# Nanobody variants against Chlamydiota thioredoxin

Target, thioredoxin from Chlamydiota: MSEFIKEILEDDFDKETRQGTMLIDFFADWCGPCRQLTPILEEVAKEVKEVNFIKINIDAAQTVAARLEITSIPTLVLLKDGKEVDRVVGLIEADDLKTFLAKA

Starting nanobody (VHH), numbered sequentially along the chain: QVQLQESGGGLVQAGGSLRLSCAASGSTSSIVATDWDRQAPGKQRELVATILSDGRTKYADSVKGRFTISRDNAKNTVYLQMNSLKPEDTAVYYCNAGARENPYFASFYWGQGTQVTVSS

Predicted complex (target, then binder):
Amino acid sequence: MSEFIKEILEDDFDKETRQGTMLIDFFADWCGPCRQLTPILEEVAKEVKEVNFIKINIDAAQTVAARLEITSIPTLVLLKDGKEVDRVVGLIEADDLKTFLAKA
Amino acid sequence: QVQLQESGGGLVQAGGSLRLSCAASGSTSSIVATDWDRQAPGKQRELVATILSDGRTKYADSVKGRFTISRDNAKNTVYLQMNSLKPEDTAVYYCNAGARENPYFASFYWGQGTQVTVSS
Repeated sequence: MSEFIKEILEDDFDKETRQGTMLIDFFADWCGPCRQLTPILEEVAKEVKEVNFIKINIDAAQTVAARLEITSIPTLVLLKDGKEVDRVVGLIEADDLKTFLAKA
Repeated sequence: QVQLQESGGGLVQAGGSLRLSCAASGSTSSIVATDWDRQAPGKQRELVATILSDGRTKYADSVKGRFTISRDNAKNTVYLQMNSLKPEDTAVYYCNAGARENPYFASFYWGQGTQVTVSS
């Protein structure tokens, strides 16, 4: 269990992402690069406290994934107050992730 | 790229059986997971069954003992055998596949769906 990344369910997506700066990790358990991304997210979350790190398993959230047009994983979506700022597809290093987060 | 085509849906009476097929084409050797999920009117889509490339399977509790997922590698087709059908199984059933692309990401592909209607 990660103390820095909150896993949410599809029913809670809109409520959890309505306000604030959110980084959303779309993942699946069968996805190798998704598992490799988790420790990188945890490292950055310890340093970037103003961003809320959450993750959602697409196997249990296909309506949200379809609505956001997620076709590759991992996909990181950056939201500010419910509005998408930008997204990144694929495994990313911590320094590049910090640069990405600064866009919000 | 992977394309998926579902078939085998239809109208069946409670207690009956149907077999759904999910035929895959394109880069099928890259598929690592194939799922069946379903969406009933007014409800959220739910995972029904999964088969991994190594043959492992998982099922939703609501279908365990009644549904069986299987794969025919020669035909690149995944099946969902649905027995002892109930009106609650009425839904659009979707085939989905996860495919390994490279060390950095995997792709996820959705089928168009096939309607299953179970009459009481």

Nothing was tested at the bench, and all structures and effects on binding are a model's predictions.

## 1. A106R

A106R ranked far lower than its parent, the starting nanobody. In CDR3, the binder's A106 had rested against target W30 and formed a backbone hydrogen bond with target I73. With arginine, the complex could not be modelled reliably. A long, positively charged side chain probably fitted poorly so close to the target.

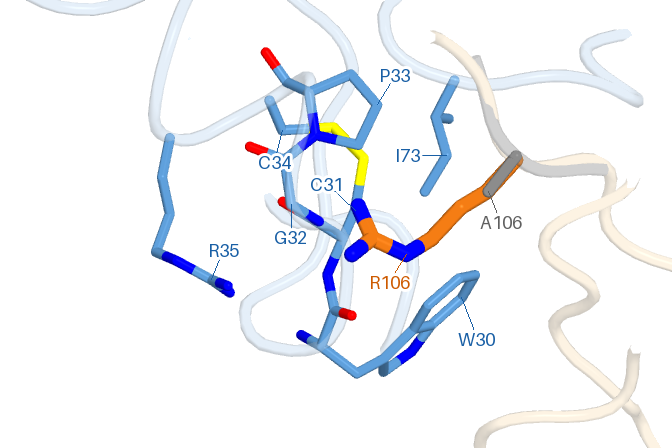
A106R overlaid on the parent's pose near target W30, C31, P33 and I73, with the old side chain gray, the new one orange and target residues blue. Here and below, any dashes link polar atoms that lie close in one sampled model; some don't hold up in repeat predictions, and the text doesn't count them.

## 2. A99M

A99M left the ranking essentially unchanged, and the parent was kept. Alanine and methionine at this CDR3 position both only grazed target W30, so the longer side chain apparently found nothing more to pack against.

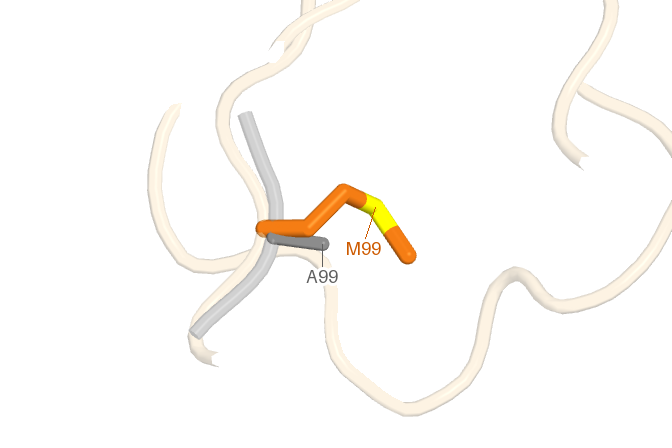
A99M, with no target residue near enough to be drawn.

## 3. G98D

G98D ranked lower and was dropped. The binder's G98, in CDR3, had made only glancing contact with target W30, and the aspartate variant had no dependable pose. Placing a carboxylate beside the tryptophan ring may have cost it water without offering a polar partner.

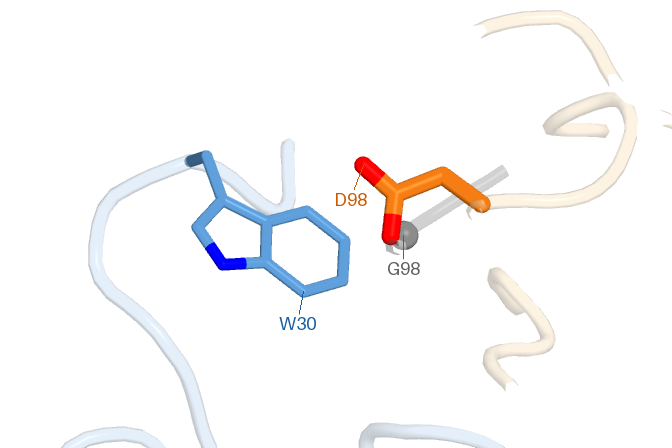
G98D beside target W30.

## 4. V32F/N96Y

V32F/N96Y also ranked below the parent. The binder's V32, in CDR1, had packed against target W30, while its N96, in CDR3, had brushed target Q62. No convincing complex emerged with the two aromatic rings. Crowding was plausible, but neither replacement was tried alone.

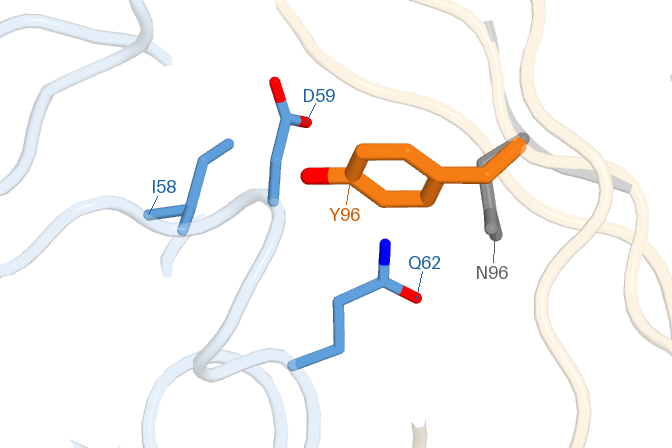
N96Y overlaid on the parent's pose near target I58, D59 and Q62.

## 5. F105Y/F108Y

F105Y/F108Y ranked far higher and became the parent. Each replacement added a hydroxyl to a CDR3 ring. The binder's Y108 kept the phenylalanine's packing on target W30, I58 and T71 and its backbone bond to T71, and gained a hydrogen bond to target Q62. Binder Y105 still lay against target V89 but no longer against S72.

In the framework, binder R45 gained packing on target T63 and A66, and binder W110 bonded to the backbone of target I70. Tyrosine seemed suited to the mixed polar and nonpolar surface around position 108, although the two replacements' contributions could not be separated.

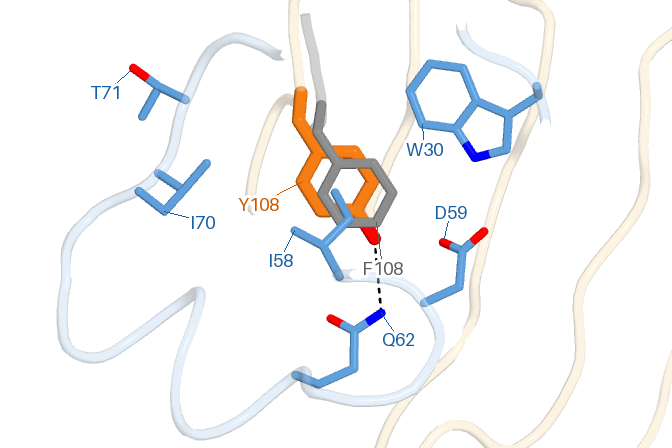
F108Y among target W30, I58, D59, Q62 and T71.

## 6. Y105I/S107Y

Y105I/S107Y ranked far below the new parent. The binder's Y105 had covered target V89, and its S107 had lightly touched target W30, T71 and S72. The variant could not be docked with confidence. Exchanging a flat ring for a branched side chain at 105 may have spoiled the fit, though the added bulk at 107 could also have mattered.

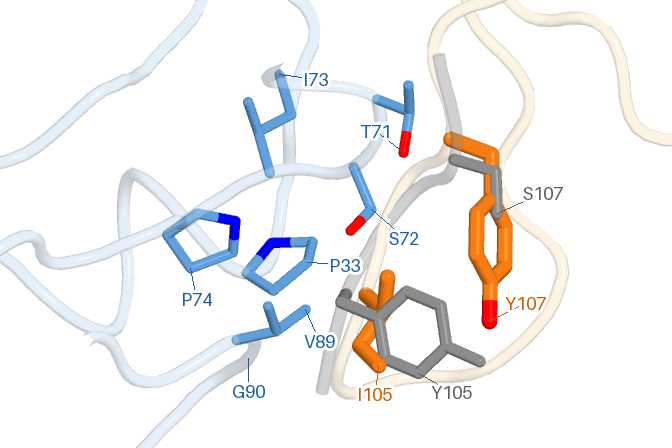
Y105I/S107Y near target T71, S72, V89 and G90.

## 7. A99V/A106Y

With A99V/A106Y, the ranking fell far below the parent's. Binder A99 had been marginal to target W30, whereas binder A106 had packed on that residue and bonded to the backbone of target I73. The resulting pose was too uncertain to interpret. Since 99 had accepted methionine and 106 had not accepted arginine, the tyrosine was the likelier cause.

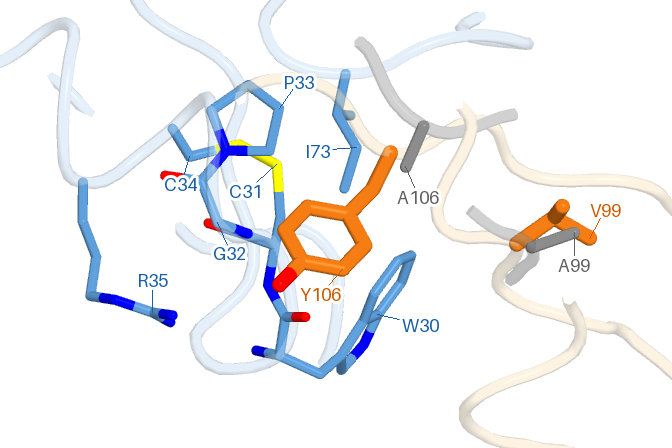
A106Y/A99V overlaid on the parent's pose near target W30, C31, P33 and I73.

## 8. G98L/Y108R

G98L/Y108R ranked far lower and was discarded. The binder's G98 had scarcely reached target W30, but its Y108 had packed on target W30, I58 and T71 and hydrogen-bonded to Q62 and the T71 backbone. No trustworthy pose was obtained. Losing that well-connected ring may have been costly, and the pair left leucine's own effect unknown.

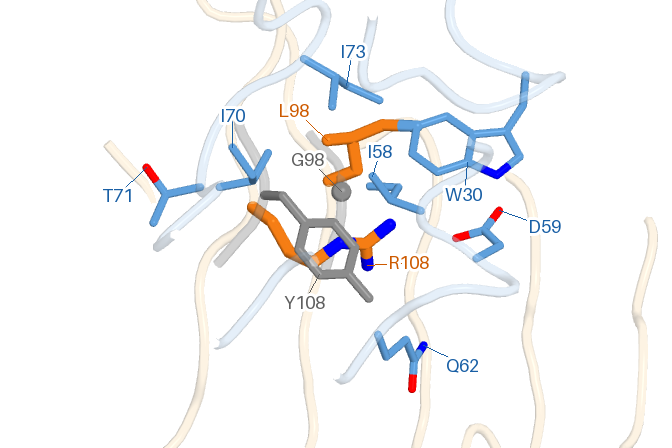
Y108R/G98L near target W30, I58, Q62, T71 and I73.

## 9. R100E

R100E ranked higher and was carried forward. The binder's R100, in CDR3, had held no consistent contact, whereas glutamate hydrogen-bonded to the backbone of target G32. That glycine lies at the start of a helix, where exposed backbone NH groups commonly favor a carboxylate, which may explain the gain. It came despite lost packing between binder R45 and target A66, and between binder Y104 and target L91.

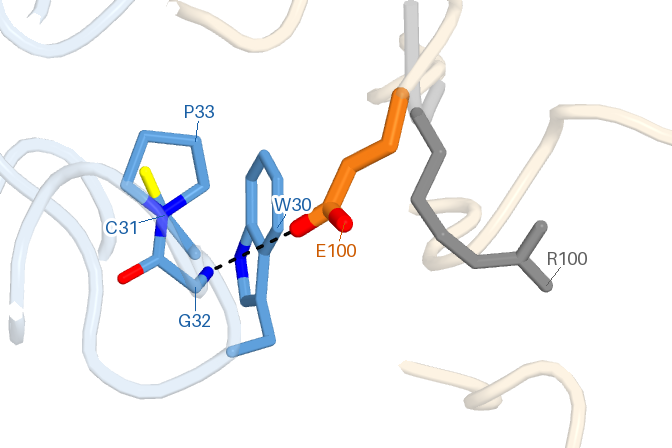
R100E beside target W30, C31, G32 and P33.

## 10. S107Y

S107Y ranked level with the parent and was not kept. Like the binder's serine, tyrosine only skimmed target T71 and S72. Its tolerance here pointed to Y105I as the more likely problem in variant 6, although the parents differed.

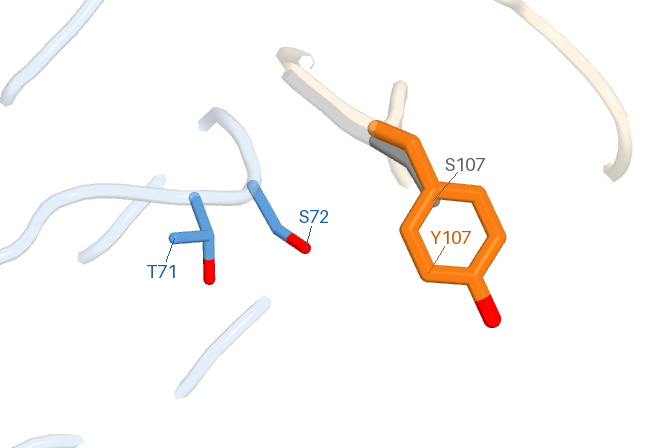
S107Y next to target T71 and S72.

## 11. Y105F/A106E

Y105F/A106E ranked lower. Binder F105 packed on target S72 and V89, as Y105 did in this parent. Binder E106 kept alanine's contacts with target W30 and I73, reached C31 and P33, and bonded to the G32 backbone. Binder E100 lost its own bond to target G32, so the two glutamates may have competed for one site. An effect of removing the hydroxyl at 105 could not be excluded.

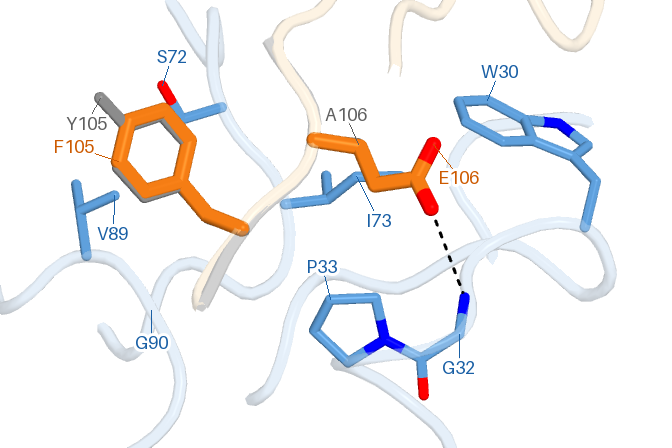
A106E/Y105F near target W30, G32, P33, S72 and V89.

## 12. S107V/Y108R

The parent ranked higher than S107V/Y108R. Binder V107, like serine, hardly engaged target T71 and S72. Binder R108 retained W30 packing and the T71 backbone bond on the target and formed a salt bridge with D59, but gave up packing on I58 and T71. Binder E100 gained contact with target P33, while binder W110 lost contact with target Q62. The salt bridge apparently did not make up for the ring's broader packing.

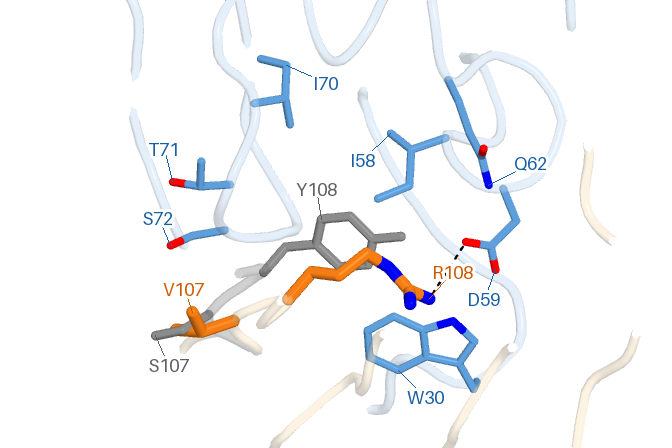
Y108R/S107V near target W30, I58, D59, T71 and S72.

## 13. L52I

L52I made no appreciable difference to the ranking, so leucine stayed. Both isomers packed on target W30 from CDR2, suggesting that this contact was insensitive to where the side chain branched.

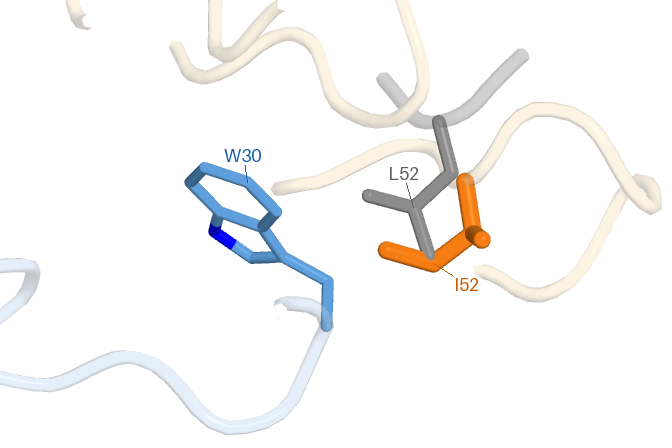
L52I against target W30.

## 14. E100R/A106D

E100R/A106D ranked far lower. It removed the binder glutamate that had bonded to target G32, and put a charge where binder A106 had met target W30 and I73. The model found no reliable arrangement. Reverting position 100 probably contributed, and the short aspartate may have been difficult to bury beside the tryptophan.

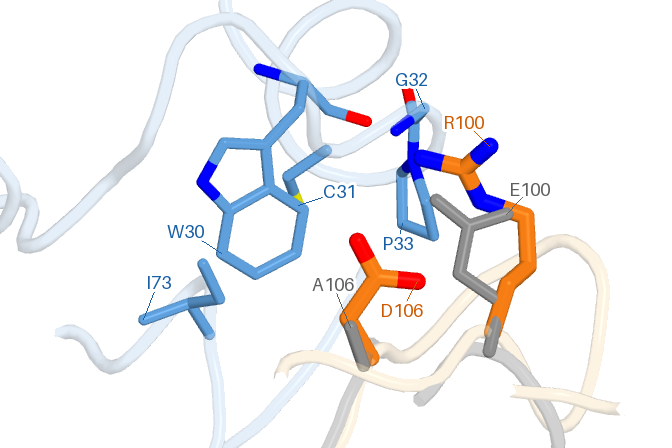
A106D/E100R overlaid on the parent's pose near target W30, G32, P33 and I73.

## 15. A33V/A106M

A33V/A106M ranked about even with the parent, which was retained. In CDR1, binder V33 packed on target W30 as alanine had. Binder M106 kept the contacts with target W30 and I73 and extended to C31 and P33, while binder L47 gained packing on target D59. However, binder V32 lost target W30 and binder E100 lost its bond to target G32. Flexible, uncharged methionine seemed to fit, with gains and losses roughly cancelling.

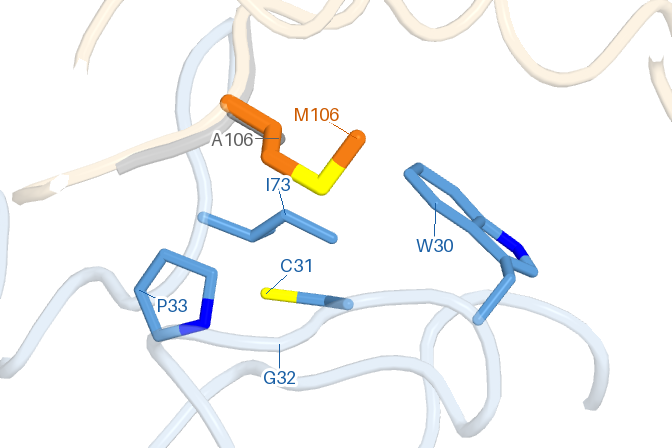
A106M near target W30, C31, G32, P33 and I73.

## 16. Y104F/Y108R

Y104F/Y108R dropped far lower in the ranking. Binder F104, in CDR3, preserved tyrosine's backbone bond with target L91. Binder R108 kept W30 packing and the T71 backbone bond on the target, but again lost packing on I58 and T71, this time without a salt bridge. New contacts from binder E100 to target P33 and from binder S107 to target S72 did not compensate. All three variants with R108 had ranked lower, which implicated arginine without isolating it.

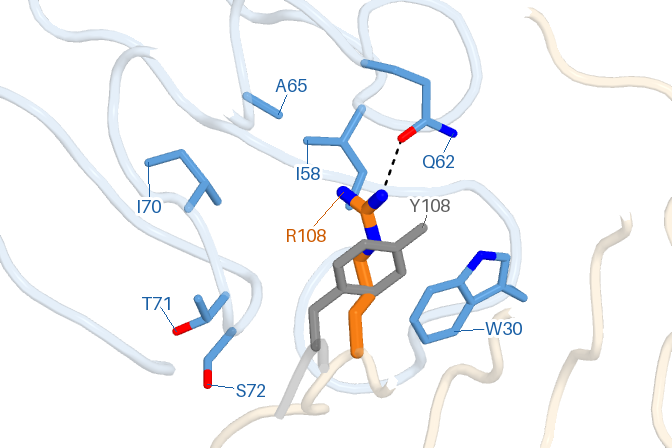
Y108R near target W30, I58, Q62 and T71.

## 17. G98V/A106I

G98V/A106I ranked far beneath the parent. Binder V98 packed on target W30, which glycine had only grazed, and binder I106 added target C31 and P33 to alanine's contacts. Binder Y104, Y105 and Y108 gained packing on target L91, G90 and I73, respectively.

In CDR1, binder V32 and A33 lost target W30, and binder D35 no longer lay near the like charge of target D59. Two β-branched residues may have displaced CDR1, but the contacts did not clearly explain so large a fall.

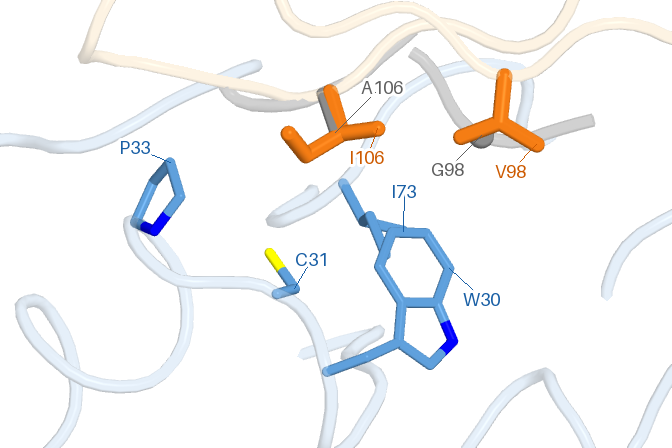
A106I/G98V near target W30, C31, P33 and I73.

## 18. D35Q/G98L

D35Q/G98L ranked higher and replaced the parent. In CDR1, the binder's D35 had sat near the negative charge of target D59, and neutral Q35 formed a hydrogen bond with it instead. Binder L98 packed on target W30, C31 and I73, apparently filling space that glycine had left empty.

Binder D37 gained a hydrogen bond to target Q62. Packing on target W30 was redistributed, with binder T50 and K58 joining and binder V32, A106 and Y108 withdrawing. Relieved repulsion and better nonpolar filling were both plausible reasons for the gain, and neither was isolated. The result also suggested that Y108R had been the main liability in variant 8.

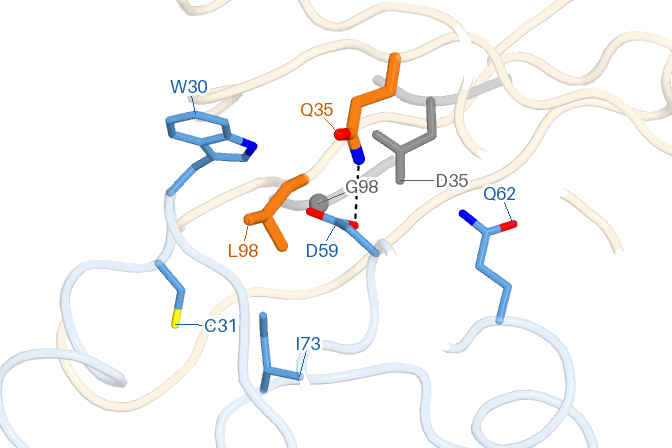
G98L/D35Q among target W30, C31, D59, Q62 and I73.

## Final design

Variant 18 was the best overall. It carried D35Q/G98L/R100E/F105Y/F108Y, ranked far higher than the starting nanobody and had a confidently predicted interface.

Final sequence: QVQLQESGGGLVQAGGSLRLSCAASGSTSSIVATQWDRQAPGKQRELVATILSDGRTKYADSVKGRFTISRDNAKNTVYLQMNSLKPEDTAVYYCNALAEENPYYASYYWGQGTQVTVSS

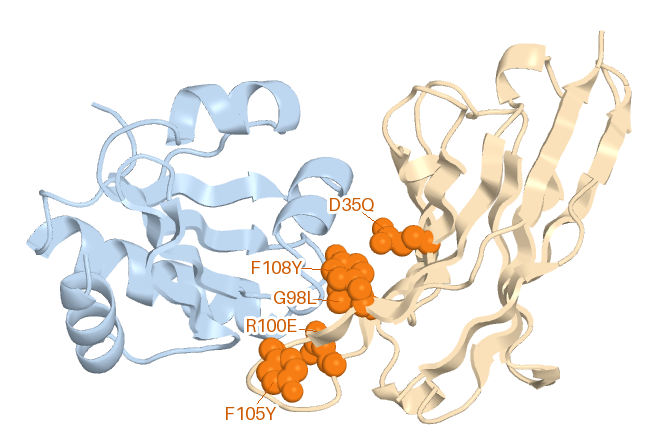
The final complex, with the target pale blue, the binder pale orange and side chains that differ from the start as orange spheres.

## What the predictions favored

The predictions favored a nonpolar surround for target W30, supplied in the final model by binder A33, T50, L52, K58 and L98. Binder positions 104, 106 and 108 anchored CDR3 through backbone bonds to target L91, I73 and T71. Tyrosines were favored together at 105 and 108, with the first covering target S72, V89 and G90, and the second packing on target I58 and I73 and finally bonding to D59.

Among the binder's polar residues, glutamate was favored at 100, facing the backbone of target G32. Neutral glutamine at 35, opposite target D59, was favored in combination with leucine at 98. Framework residues D37 and R45 engaged target Q62, and W110 rested on target T71.

Nothing improved on alanine at binder position 106. Methionine was tolerated alongside A33V, but variants with a charged, aromatic or β-branched residue there all ranked lower. The predictions also argued against aspartate at 98 and arginine at 108, while the single replacements tried at 52, 99 and 107 made little difference. Extra contacts alone did not ensure better predicted binding, particularly when they came at the expense of existing ones.